Changing a minibinder against FliW

The target is the bacterial flagellar assembly factor FliW.

Target sequence: MLVQSDRFGPLEIPDNKIITMKKPILGFEKLTRYCLIEQEEFFPFMWFQSLEDPLIAFIVVNPVIFFKDYRISVHSKEVADLGVESPDRVETYVIVTIPKNSVEMSVNLQGPILINTENNTAKQLVLVNSEYQVQHFLIEVPEKVTESKALDIEEPVGV

Starting binder sequence: MSEKFKILAVLLKKLNKLADRKLMINLVGLMRLYQKAVEEFEDDDDDDEEIKYKIAKYKRRIMKVLKKIKKKTKNPKAKKIVDKIKKVLEQ

Predicted structure:
């Protein structure tokens, strides 16, 4: 299938790689078909590209690679429409927010996207009864560095 | 968070102001993966070959990205920050 992307231009996506949202991403309710785009130089992040709007692509990541104890506990009826027969065939992604200062990037651990890879259906959950936040920073930056060795990097370039 | 990673976080923040954005996104993600692997190794799992492999793998990828940043930039301050990050990673 040919997919138009503002970021990537035209893409050839196999029909069996098209993901259909049973419950859309919050704020993007008219967008129901997506594909995952992987690039080596973007590792570990991926693009969740809309097939319906070339301008819309979310940055996503598997949260377990950063947060080993990340657990999704939901009532089975919340995921019944995904048709899960094998839990190990469900992939989990979270949306990444990358501001101008990329070190301040964060992930939404409260709003995971579950993908059943057996049928390529997905939904975004909202984990209302968890301690997870919508903004989890990947890097903790110390508030002040005036006393560290990093101060000698603040010096003007002598050339 | 160890002193090593506090220093690395500060250096990454400074480098981000000067380096290519796509390379910085890749670097920040890899650095977090490296940090996670190092912390797992330090939590009484000293003989786990999988964790040792991850540490080495992410460190190598970080070094490759740092090399690309240094080659692409014309800013001497960015090159100095890259060298400092490399020294911290090698201890």

All structures and outcomes here are model predictions rather than experimental results.

Q: True or false: with K13Y, the binder holds the target less tightly than the starting design does.

A: False; it is predicted to bind more tightly. K13, in the binder's first helix, only grazes target N101, V103 and V141. Tyrosine lies against these and target E104, V145, T146 and K149, hydrogen bonding to E104 and, through its backbone, to N101. A broad ring with a polar tip plausibly suits this mixed surface. This design becomes the template, the best so far, on which further changes are made.

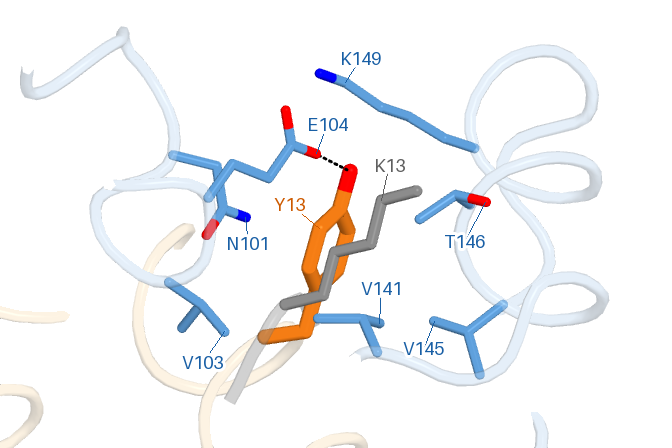
K13Y beside target N101, E104, V141 and V145, with the old side chain gray, the new one orange and target residues blue. These views use one predicted model apiece and draw its polar contacts as dashes; the text goes by what most predictions agree on, which may be fewer bonds.

Q: Does V28I+Y58R strengthen binding?

A: No, predicted binding gets much weaker. In the second helix, V28 rests against target V103 and M105; isoleucine also reaches S102 and I139. Arginine in the third helix loses Y58's faint contact with target F43, and binder Y13 loses its hydrogen bonds. Crowding at 28 is possible, but neither change is isolated. The template stays.

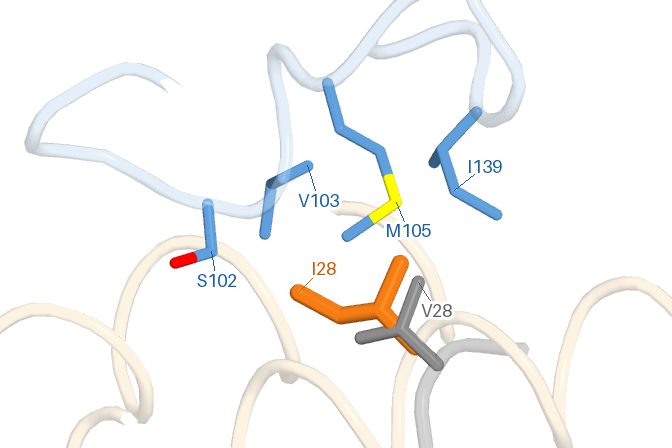
V28I among target S102, V103, M105 and I139.

Q: Does K14H make the binder stickier?

A: No, it is modelled as about equally sticky. K14, in the first helix, has no lasting target contact. Histidine meets target E147 while binder Y13 leaves target V141, with no evident net benefit. The change is not kept.

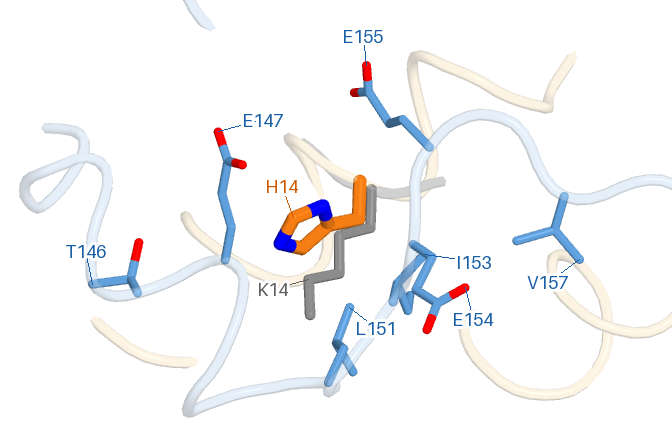
K14H near target T146, E147 and L151.

Q: True or false: the Y13Q variant binds less tightly than the template.

A: True, it is predicted to bind less tightly. Glutamine only brushes target N101, V103, E104 and V141, giving up tyrosine's broad contact and hydrogen bonds. Polarity alone seems insufficient to anchor this part of the first helix. Y13 stays.

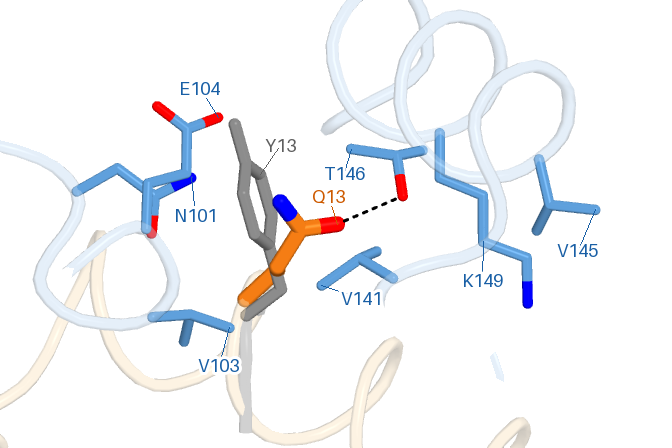
Y13Q beside target N101, V103, E104 and V141.

Q: Does N26G+R32L strengthen the hold on the target?

A: No, computed binding is far weaker. Both positions are in the second helix. N26 lies against target E41 and hydrogen bonds to the backbone of target F43; glycine hardly reaches either. Leucine still touches target F66 and L138 but cannot make R32's hydrogen bonds to their backbones. Losing these polar anchors is a likely cause, though their shares are unknown. The pair is dropped.

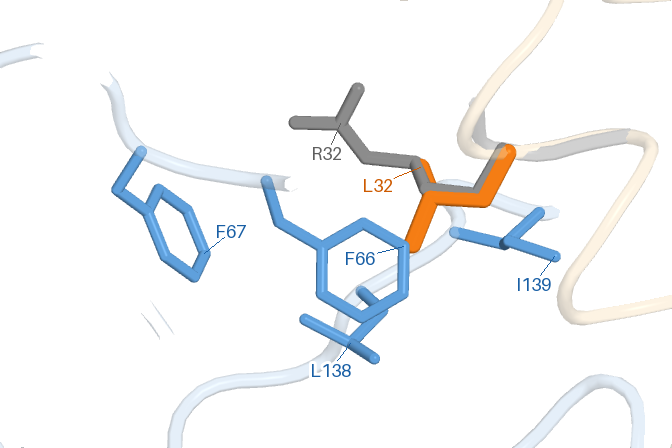
R32L beside target F66, L138 and I139.

Q: Does M1Y+M24L make this binder stickier?

A: No, it is predicted to be much less sticky. At the binder's N-terminus, tyrosine loses M1's contact with target E140. In the second helix, leucine sits more firmly against target S102 than M24 does. Binder Y13 also loses its hydrogen bonds, suggesting a disturbed fit that could stem from either change. Neither is kept.

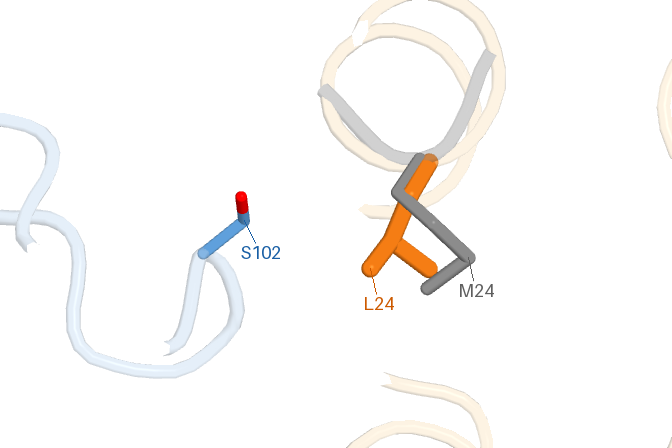
M24L next to target S102.

Q: True or false: V10L loosens binding relative to the template.

A: False; predicted binding is roughly equal. Valine and leucine at this first-helix position both touch target P142 and V145. Either nonpolar side chain seems adequate, and V10 stays.

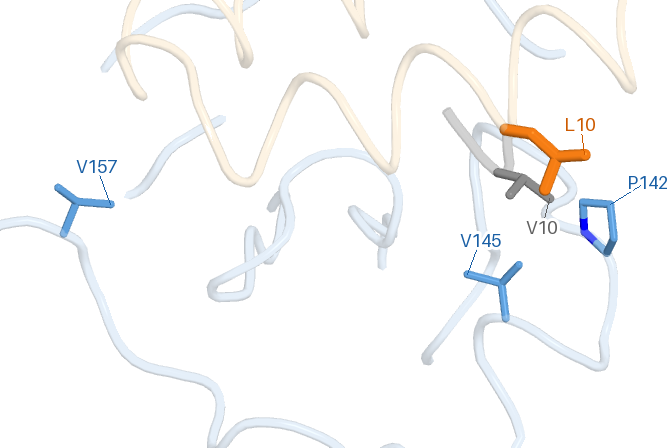
V10L near target P142 and V145.

Q: Does V28K strengthen binding?

A: No, modelled binding gets much weaker. Lysine hydrogen bonds to the backbone of target V103 and touches M105 and I139, but puts a long, charged side chain where valine fits a greasy patch. Binder M1, V10 and Y13 all lose contacts. Together with the isoleucine design, this suggests little room at 28. Valine stays.

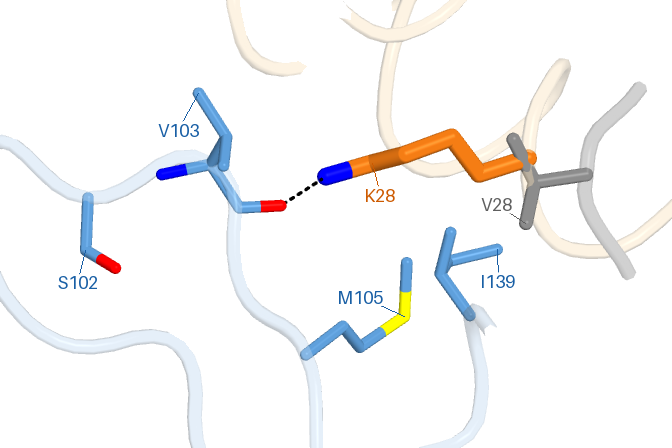
V28K among target V103, M105 and I139.

Q: Does N16G+R61M make the binder stickier?

A: Yes, it is predicted to be stickier. N16, in the first helix, hydrogen bonds to target K100 and S102, whereas glycine merely grazes N101. In the third helix, methionine keeps R61's contact with target F43. Elsewhere, binder L12 gains contact with target V103, and binder K36 hydrogen bonds to the backbones of target V64 and I65. Glycine may let the helix settle, or methionine may better suit the aromatic ring; the credit cannot be divided. Both changes join K13Y in the template.

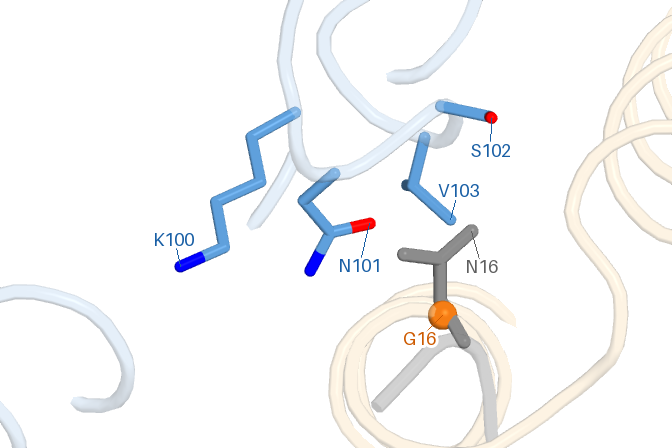
N16G beside target K100, N101 and S102.

Q: True or false: the K17D+A56E variant binds less tightly than this template.

A: False; computed binding is about equal. K17, in the first helix, skims target N101, and aspartate instead skims K100 and K149. Position 56, in the third helix, makes no stable target contact with either residue. The template is unchanged.

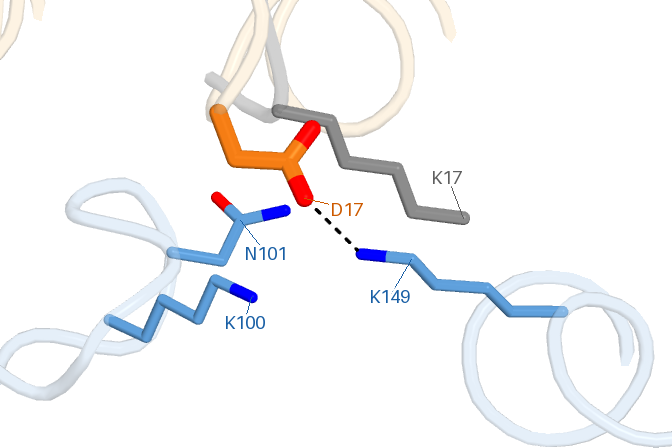
K17D near target K100, N101 and K149.

Q: Does Y13W+K17Y strengthen binding?

A: No, binding is expected to stay about the same. Tryptophan preserves Y13's hydrogen bonds to target N101 and E104 and covers a similar surface, including V141 and V145. Y17 leans more fully on target N101 than lysine does. The extra aromatic bulk appears tolerated but is not adopted.

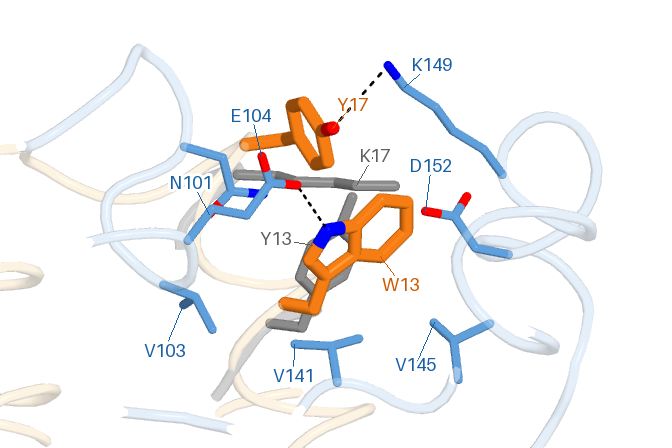
Y13W+K17Y beside target N101, E104, V141 and V145.

Q: Does K54L make the binder stickier?

A: No, predicted stickiness is about equal. Neither lysine nor leucine at this third-helix position holds a contact with the target, which probably explains the indifference. K54 stays.

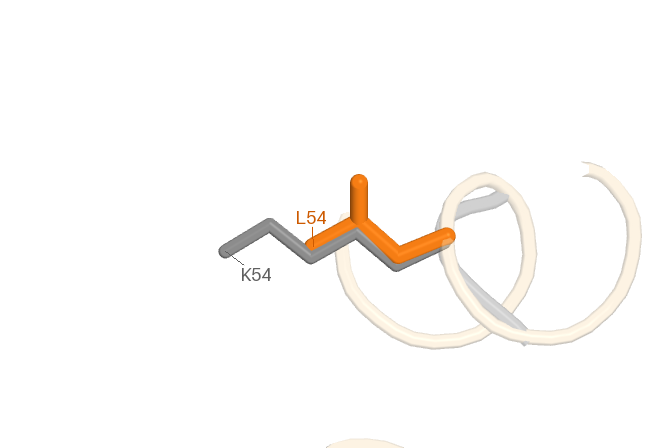
K54L, with no target residue close enough to be drawn.

Q: True or false: K17D alone makes binding less tight.

A: False; modelled binding is roughly equal. Aspartate trades K17's light touch on target N101 for a salt bridge with target K100, and binder K22 pairs with target E41. Charge pairs exposed to water often add little, which may apply here. The change is not kept.

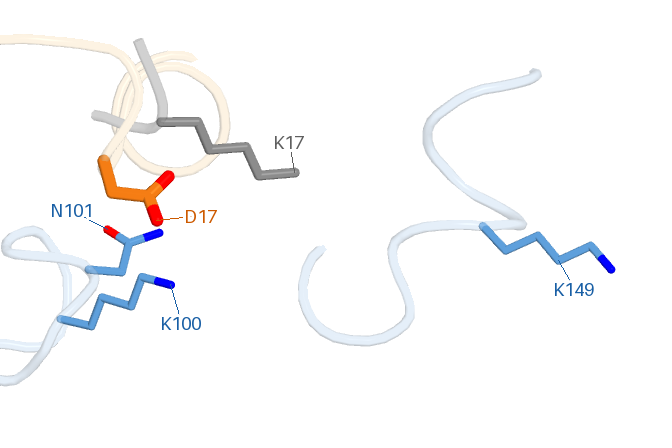
K17D beside target K100, N101 and K149.

Q: Does L30I strengthen binding?

A: No, predicted binding stays about the same. In the second helix, leucine and isoleucine both lie against target F43, whose ring seems to accept either nonpolar shape. L30 stays.

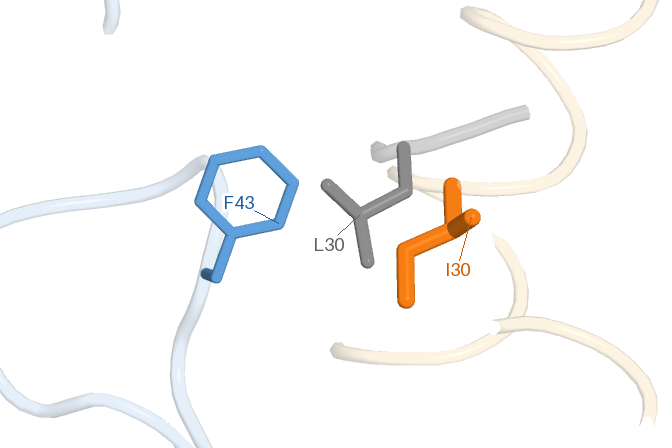
L30I against target F43.

Q: Does Y13K+E90N make the binder stickier?

A: No, it is computed to be about equally sticky. Lysine loses tyrosine's hydrogen bond to target E104 but touches V141 and keeps the backbone hydrogen bond to N101, which the starting K13 lacks. Position 90, in the fourth helix, stays off the target. New contacts from binder K6 and A9 to target P142 and V141 may compensate for the ring. The template stands.

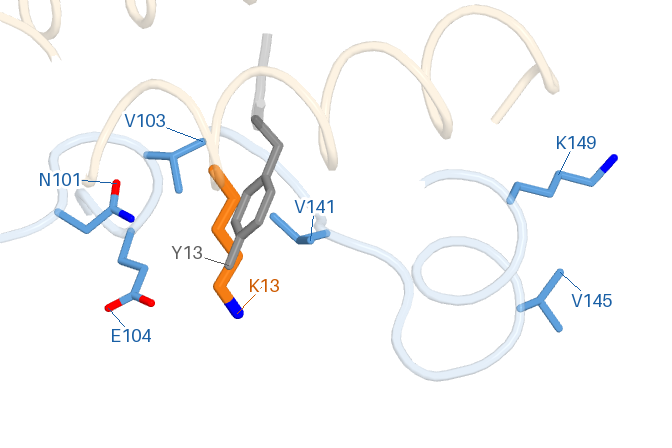
Y13K near target N101, E104 and V141.

Q: True or false: the Y13K+K17E variant binds less tightly than the template.

A: False; binding is predicted to be roughly equal. K13 again gives up target E104 and V145 while keeping V141 and the backbone hydrogen bond to N101. E17, like K17, only grazes target N101. Tyrosine thus seems less important once G16 and M61 are present, perhaps because that backbone bond now forms without it. The pair is not adopted.

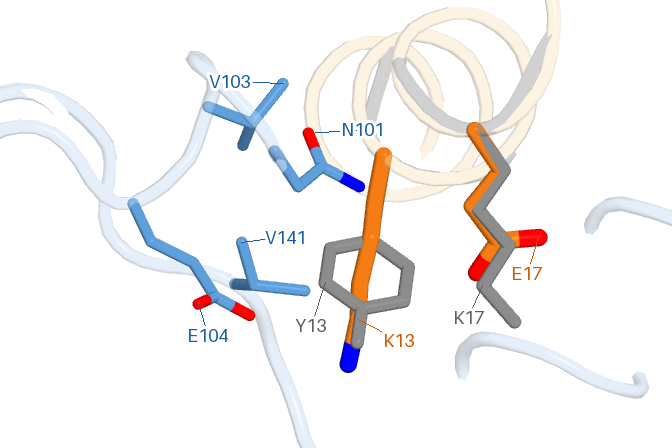
Y13K+K17E near target N101, V103, E104 and V141, with the old binder laid onto the new pose.

Q: Does I25V+E40W strengthen binding?

A: No, predicted binding gets weaker. Both lie in the second helix. Valine touches the same target residues as I25, namely F42, F45 and I98, but may fill that hydrophobic site less well. Tryptophan rests against target K68, which E40 scarcely reaches, and binder R21 loses its hydrogen bond to the backbone of target K100. Either change could be responsible, and both are dropped.

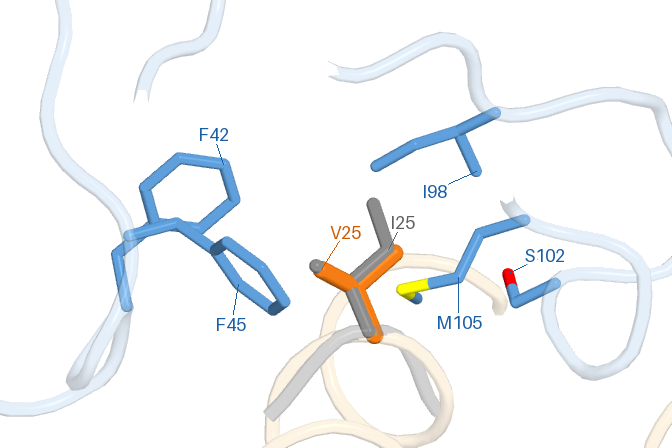
I25V among target F42, F45 and I98.

Q: Does L18I make the binder stickier?

A: No, it is modelled as about equally sticky. Neither residue at this first-helix position keeps a target contact, so the swap likely leaves the interface alone. L18 stays.

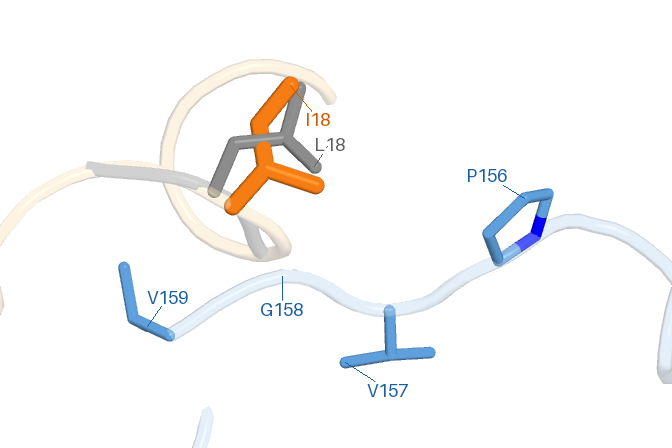
L18I near target P156, V157, G158 and V159.

The best design overall is K13Y+N16G+R61M, with a confidently predicted interface and better predicted binding than the start.

Final binder sequence: MSEKFKILAVLLYKLGKLADRKLMINLVGLMRLYQKAVEEFEDDDDDDEEIKYKIAKYKRMIMKVLKKIKKKTKNPKAKKIVDKIKKVLEQ

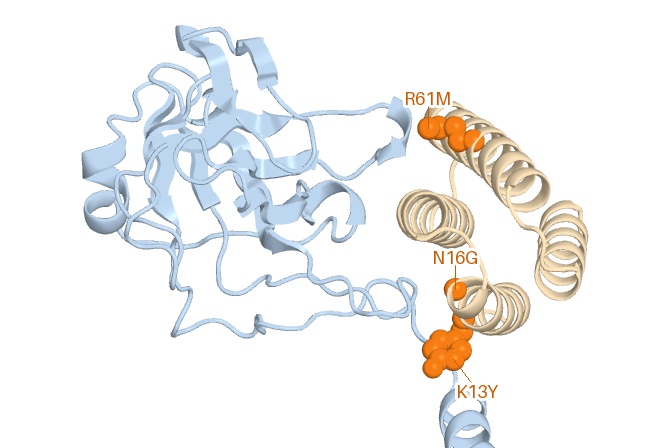
The final complex, with the target pale blue, the binder pale orange and side chains that differ from the start as orange spheres.

The predictions favor a second helix that lays nonpolar side chains on the target's hydrophobic patches: I25 on target F42, F45 and I98; a compact V28 on target V103, M105 and I139; and L33 on target F43, P44, I65 and F66. Leucine or isoleucine at 30, with M61 from the third helix, also covers target F43. Around these, hydrogen bond donors grip the target's backbone: binder R21 at target I98 to K100, N26 at F43, R32 at F66 and L138, and K36 at V64 and I65.

In the first helix, the predictions favor a backbone hydrogen bond from position 13 to target N101. Tyrosine provides it and also reaches target E104; with G16 and M61 present, designs carrying tryptophan or lysine do about as well. Glycine at 16 and methionine at 61 are supported only as a pair.

The predictions argue against lysine at 28 and, at least in the N16 and R61 background, glutamine at 13. They also disfavor V28I+Y58R, N26G+R32L, M1Y+M24L and I25V+E40W, without singling out either member of any pair. The changes tried at the peripheral positions 14, 17, 18, 54, 56 and 90 bring no clear predicted gain.